A binder for this site on the VRR-NUC domain-containing protein from Pectinatus has to cover aromatic, aliphatic and methionine side chains spread over strands, loops and a helix, while accommodating the polar groups at their edges. The structures here are models, and every effect on binding is a prediction drawn from them.

Target sequence: MLERDLEHKFKKEVQKRLNAFVWKFVSPGIAGVPDRLVILPNGRCIFAELKKEGETLRPLQLYRRQQLQKMGMAVWVIDSNEKIREFINAYKV

Starting minibinder: DEEDEEDEEDEEDEEEEQAELIQIAMHVATVAILAAMQNGASPSSVRDGVRLLRRLYRLAQRNPKVPDPRLAQFQRIIDVIERLFRRFLRRRQQ

Computed backbone of the complex, before any changes:
């Protein structure tokens, strides 16, 4: 499965099922930041990193995830259709 | 995973990166709070967002690489957010 297909499915399913904003996130001043931002209607904000099936976080991405989590931010790695379903289940009302 | 001299330089780089990441997180939290109030989310959900924003602000205050003008800007944003939240609470009491 191409990463682009997973990105489209994540955005479509999350926007539809969670009534959420799903934005591509770009941080020009700092590397390794997750590349998607999800804003739920209840005000939760979640970072998401999209990966092709079989890929894992690079060391810098893992470090950024740990930094964000320590600050109290939620960070998910989405690398499969199963992960999309898990994400939706975690945040559905 | 780096040596002693890189450790000192890495520590300064980490503070700068932390400062930027905190500011990013604060902007994200602000947008989420505003969206929650716009969407009529529960008061407890909005309050959780405000608590996160204030936690992030405290982290920013402790980081020497966050410039004073930036802290002042975030303080103004927080003041506005808290006023909007008080108004949000009053409307739900009516």
């Amino acid at each position: 499965m191409l990463e682009r297909d997973l990105e489209h499915k994540f955005k479509k399913e999350v926007q539809k099922r969670l009534n959420a904003f799903v934005w591509k996130f770009v941080s020009p001043g700092i590397a390794g930041v997750p590349d998607r931002l999800v804003i739920l209607p209840n005000g939760r904000c979640i970072f998401a990193e999209l990966k092709k099936e079989g890929e894992t976080l690079r060391p810098l991405q893992l470090y950024r995830r740990q930094q964000l989590q320590k600050m109290g931010m939620a960070v998910w790695v989405i690398d499969s259709n199963e992960k999309i379903r898990e994400f939706i289940n975690a945040y559905k009302v | 995973d780096e040596e002693d001299e890189e450790d000192e330089e890495d520590e300064e780089d980490e503070e700068e990166e932390q400062a930027e990441l905190i500011q990013i997180a604060m902007h994200v939290a602000t947008v989420a709070i505003l969206a929650a109030m716009q969407n009529g989310a529960s008061p407890s959900s909005v309050r959780d967002g405000v608590r996160l924003l204030r936690r992030l602000y405290r982290l920013a205050q402790r980081n020497p690489k966050v410039p004073d003008p930036r802290l002042a800007q975030f303080q103004r944003i927080i003041d506005v957010i808290e006023r909007l939240f008080r108004r949000f609470l009053r409307r739900r009491q009516q």

The binder lays its first helix across the site, with Leu21 against the target's Ile30, Gln67, Leu68 and Met71. Its second helix adds leucines around the target's Met71 and Met73. All mutations are in the binder, and each mutant is made from, and compared with, the running best.

A35V changes a first-helix alanine that only grazes the target's Ile39 and Pro41. The mutant comes out far ahead in the prediction and becomes the running best. Val35 packs against the target's Phe21 and Ile39, although the binder's Ala36 loses contact with target Asn42. The branched side chain probably covers nonpolar surface that a methyl group leaves open.

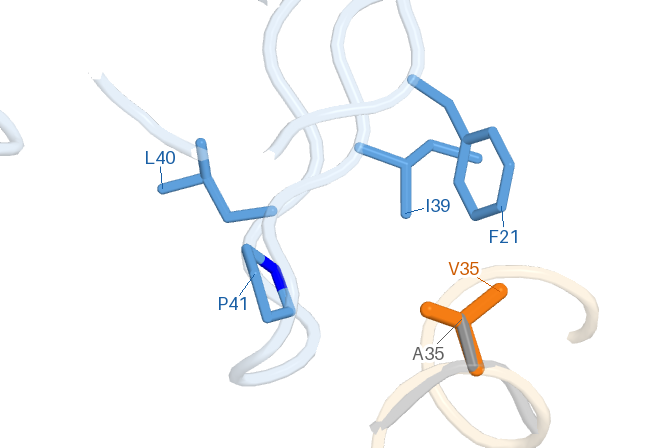
A35V beside Phe21, Ile39, Leu40 and Pro41, with the old side chain gray, the new one orange and target residues blue. Here and below, any dashes link polar atoms that lie close in one sampled model; the discussion ignores those that don't recur across predictions.

G49H replaces a second-helix glycine that has no stable contact with the target. In the prediction it falls far behind. His49 hydrogen-bonds to the target backbone at Asn42, Gly43 and Arg44, but binder contacts elsewhere disappear, including that of Val35 with target Phe21. Fitting the ring into this design may shift the binder.

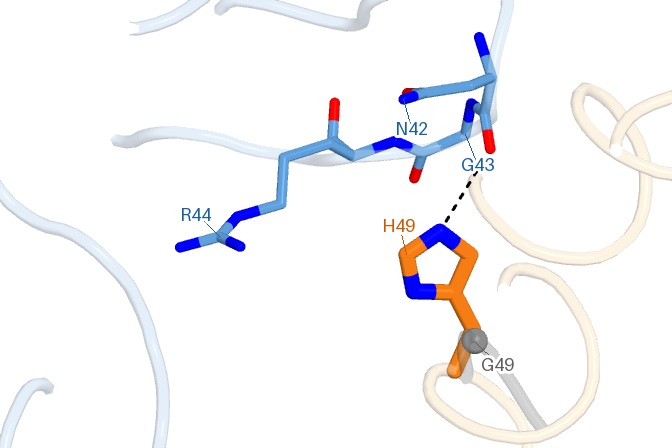
G49H with the target's Asn42, Gly43 and Arg44.

Q18E+A32G alters two first-helix residues: Gln18 brushes the target's Gln67 and Met71, and Ala32 rests on its Gly43 and Cys45. The pair comes out ahead in the prediction, and both mutations enter the running best. Neither new residue touches the target much, but the binder's Val28 gains target Met73 and Ala36 regains Asn42, while Ser45 loses its packing there. Removing the methyl may let the helix settle closer, though neither mutation is tested alone.

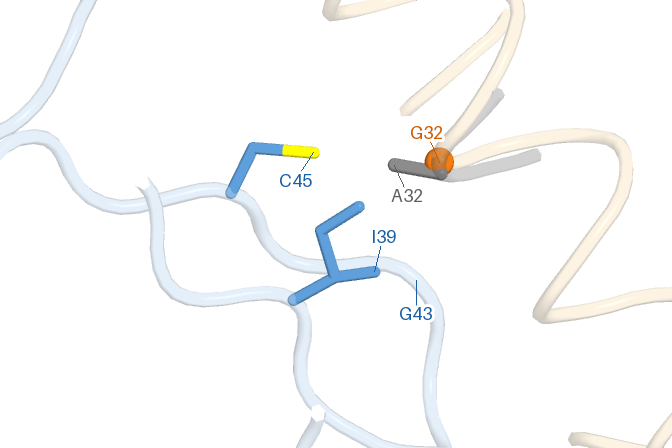
A32G with the target's Ile39, Gly43 and Cys45.

A41L enlarges a binder loop alanine that lies against the target's Asn42. This mutant comes out behind in the prediction. Leu41 keeps that contact and adds the target's Pro41, so the extra packing does not help. A bulky nonpolar group may be a poor neighbor for this partly polar turn.

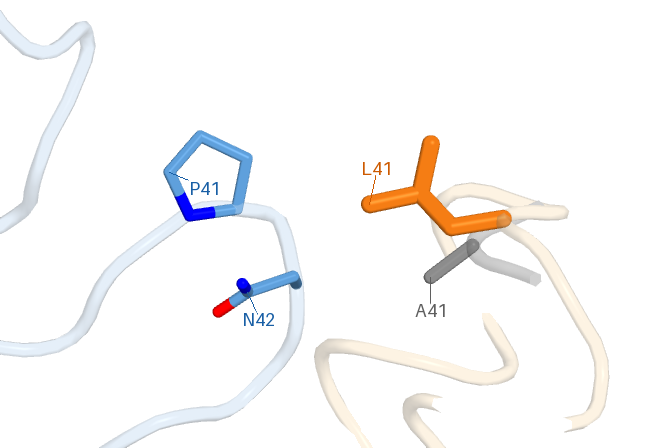
A41L with the target's Pro41 and Asn42.

V28L+A41I changes the same alanine along with first-helix Val28, which sits among the target's Phe25, Leu37, Cys45, Phe47 and Met73. The prediction puts the combination far behind. Ile41 touches the target's Pro41 and Asn42, Leu28 keeps only Leu37 and Cys45, and the binder's Ala25, Val31 and Val35 lose contacts. Leucine may prop the helix away from the target, but bulk at position 41 could share the blame.

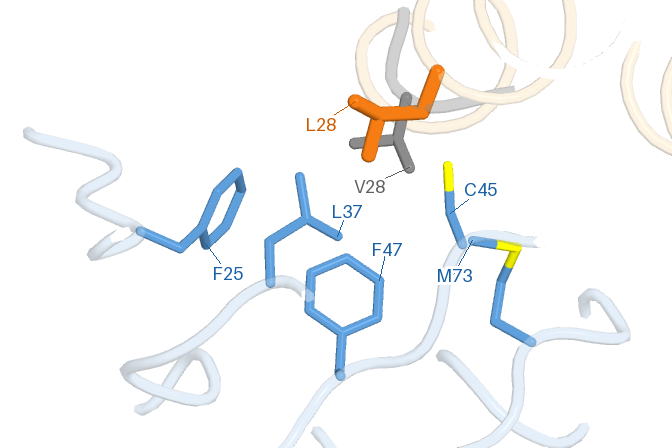
V28L with the target's Phe25, Leu37, Cys45, Phe47 and Met73.

E14R+K65E reverses the charges of first-helix Glu14, which skims the target's Tyr63, and loop residue Lys65, which has no lasting target contact. The mutant comes out level in the prediction and is not kept. Neither replacement forms a new contact, which suggests that both positions are peripheral. The binder's Val28 loses target Phe25 and Phe47 at no evident cost.

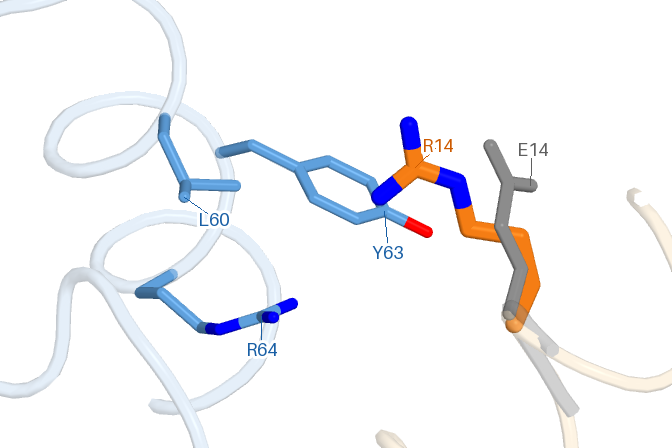
E14R with the target's Leu60, Tyr63 and Arg64.

G49H is next made in the design carrying Glu18 and Gly32, where Gly49 still has no stable target contact. This time the prediction shows about no change, and glycine stays. His49 hydrogen-bonds to the backbone of target Asn42 and packs on Gly43 and Arg44, while the binder's Val35 keeps its contacts. Gly32 may leave more room near target Gly43, so the cost of histidine appears to depend on its surroundings.

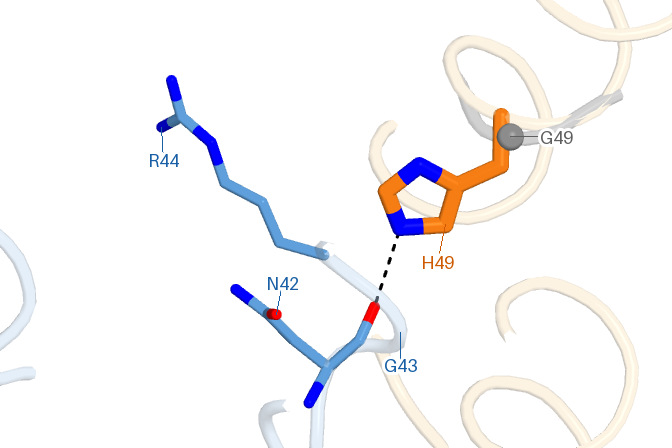
G49H in the Gly32 design, with the target's Asn42, Gly43 and Arg44.

V31L lengthens a first-helix side chain that packs against the target's Trp23 and Ile39. It comes out even with the running best in the prediction. Leu31 reaches the same partners, so either aliphatic residue seems adequate here.

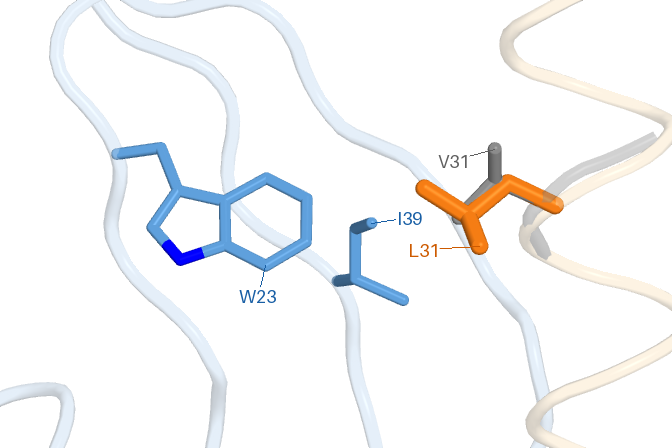
V31L with the target's Trp23 and Ile39.

S45D puts a charge on a second-helix residue that lightly touches the target's Asn42. The predicted standing hardly moves, and serine is retained. Asp45 packs against that asparagine but forms no hydrogen bond, which may be why closer contact brings no gain.

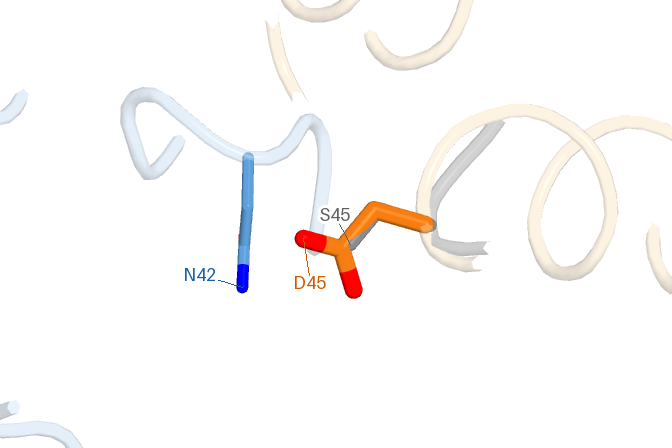
S45D with the target's Asn42.

N39L replaces a first-helix asparagine that both packs on the target's Pro41 and hydrogen-bonds to its backbone. The leucine mutant ends up behind in the prediction. It keeps the packing, and the binder's Ser45 gains contact with target Asn42, but the hydrogen bond is gone. The likely cost is a backbone carbonyl left without its donor.

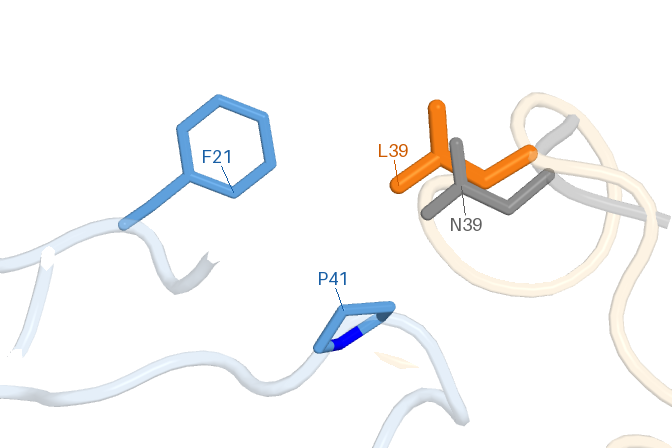
N39L with the target's Phe21 and Pro41.

E17W+A36H places rings at widely separated points on the first helix, where Glu17 forms a salt bridge with the target's Arg64 and Ala36 touches its Asn42. The mutant comes out far behind in the prediction. Its modeled placement is too uncertain for new contacts to be assigned. Loss of the charge pair, crowding near the target's turn, or both could be responsible.

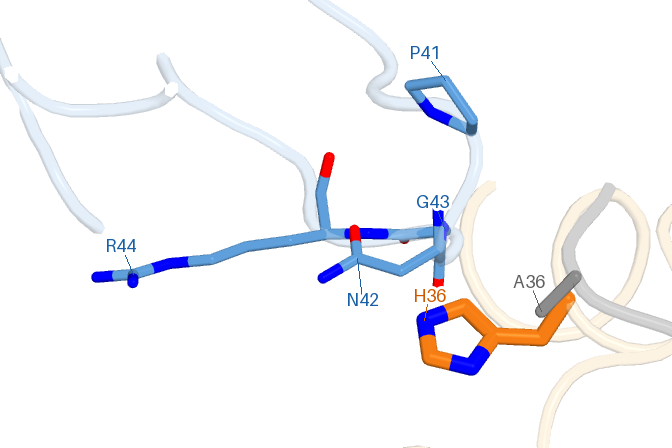
A36H with the target's Pro41, Asn42, Gly43 and Arg44.

V28A+S45D shrinks the valine in the target's hydrophobic cluster around Leu37 and again changes the serine near its Asn42. Together they come out about level in the prediction and are not carried forward. Ala28 touches only target Leu37, and Asp45 meets Asn42 as the binder's Ala41 loses it. The binder's Ile24 picks up target Phe47, perhaps compensating for the missing valine. Position 28 thus seems to accept a smaller residue, at least alongside Asp45.

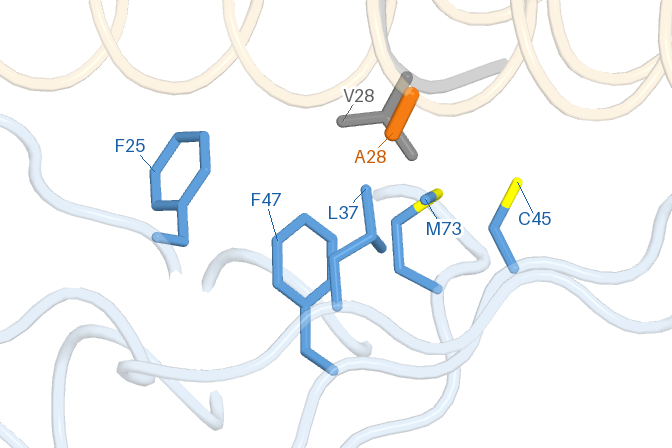
V28A with the target's Phe25, Leu37, Cys45, Phe47 and Met73.

G32A+L52A restores a methyl where Gly32 grazes the target's Ile39, Gly43 and Cys45, and trims second-helix Leu52, which covers its Gly72 and Met73. The prediction leaves this pair far behind. Ala32 again packs on target Gly43 and Cys45, Ala52 loses stable contact, and the binder's Val28 parts from target Phe47 and Met73. Uncovering the methionine is a plausible cause, but the effect cannot be separated from that of the restored methyl.

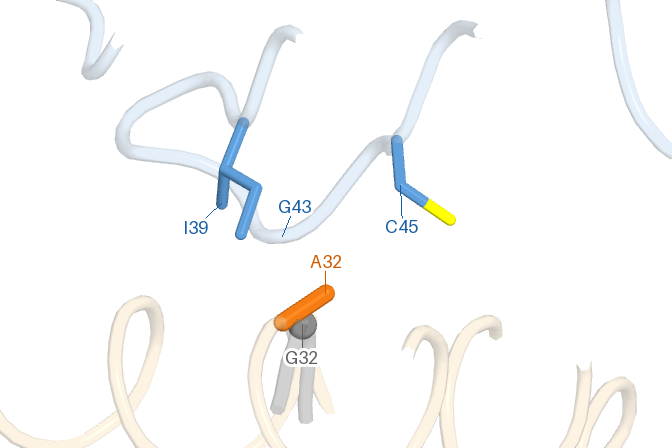
G32A with the target's Ile39, Gly43 and Cys45.

E16R reverses the charge of a first-helix glutamate with no regular partner on the target. It comes out neither ahead nor behind in the prediction. Arg16 finds no partner either, probably because it faces solvent. The binder's Val28 again loses target Phe25 and Phe47, suggesting that those contacts are marginal.

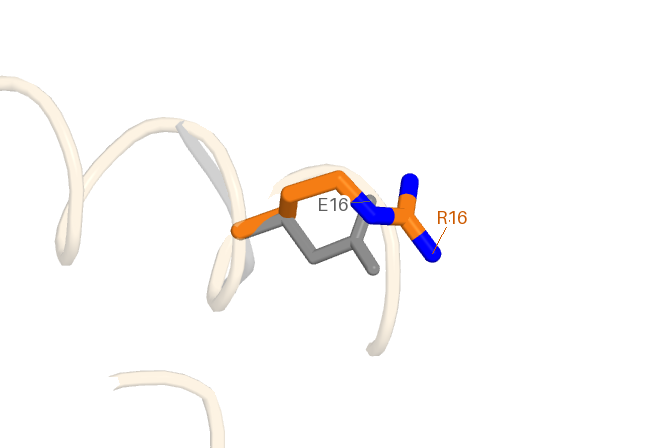
E16R, with no target residue close enough to be drawn.

E20Q neutralizes a first-helix glutamate lying against the target's Ile30. The prediction is essentially unchanged, and glutamate remains. Gln20 only brushes the target's Gly29 and Ile30, a loop segment that offers no charged partner and so probably distinguishes little between acid and amide.

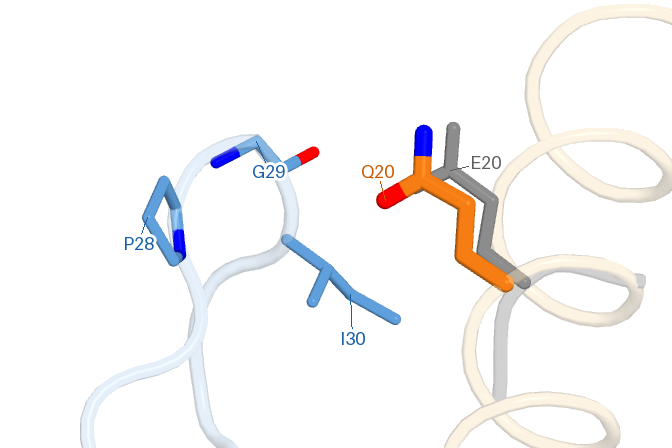
E20Q with the target's Pro28, Gly29 and Ile30.

Q23T+S45D combines a change at first-helix Gln23, which has no steady target contact, with one at the serine beside target Asn42. The mutant roughly ties with the running best in the prediction and is set aside. Thr23 stays clear of the target, Asp45 packs on Asn42 as before, and the binder's Val28 slips from the target's Phe25 and Phe47. Neither mutated position appears to contribute much.

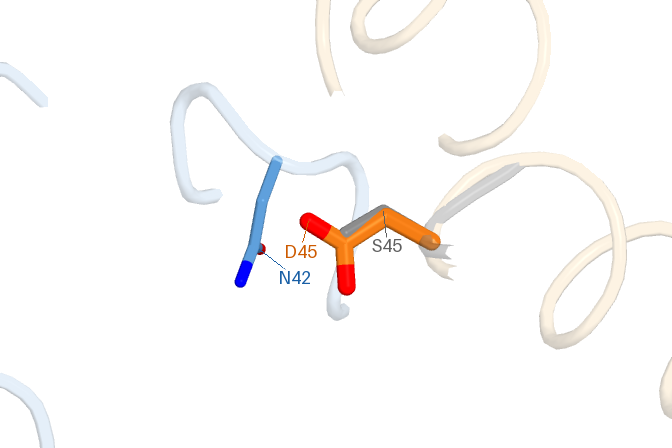
S45D with the target's Asn42.

E17D+I22V shortens two first-helix residues, the glutamate paired with the target's Arg64 and the isoleucine on its Met71. This mutant comes out level in the prediction, so the running best stands. Asp17 preserves the salt bridge and also touches target Ile30, while Val22 still packs on Met71. Retaining the chemistry seems to matter more here than retaining the length.

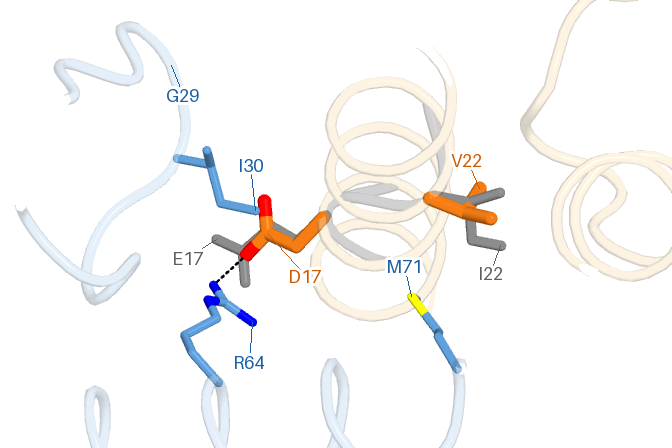
E17D+I22V with the target's Gly29, Ile30, Arg64 and Met71.

The overall best design carries Q18E+A32G+A35V. It comes out far ahead of the start in the prediction, and its interface is modeled with confidence.

Final sequence: DEEDEEDEEDEEDEEEEEAELIQIAMHVATVGILVAMQNGASPSSVRDGVRLLRRLYRLAQRNPKVPDPRLAQFQRIIDVIERLFRRFLRRRQQ

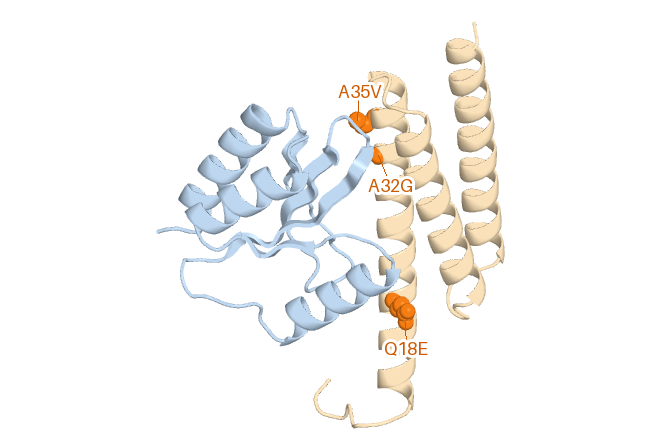
The final complex, with the target pale blue, the binder pale orange and side chains that differ from the start as orange spheres.

The predictions favor a first helix with a compact nonpolar face. The clearest gain is binder Val35 against the target's Phe21 and Ile39, supported by valine or leucine at position 31 on target Trp23 and a small residue at position 28 over target Leu37. Glycine is favored at position 32, though only as tested together with Glu18. The binder's Leu21, Ile22, Ala25, Leu52, Leu56 and Leu59 cover the region around target Met71 and Met73, but their individual contributions are not isolated. At the edges, the models favor a hydrogen-bond donor at binder position 39 for the backbone of target Pro41, and are consistent with keeping an acid at position 17 for target Arg64.

The predictions argue against bulky nonpolar residues at binder position 41 and against replacing the amide of Asn39 with leucine. Histidine at position 49 is at best neutral. Leucine at 28, tryptophan at 17, histidine at 36 and alanine at 52 warrant caution, although each appears only in a double mutant. The charge changes tried at binder positions 14, 16, 20, 45 and 65 make little predicted difference.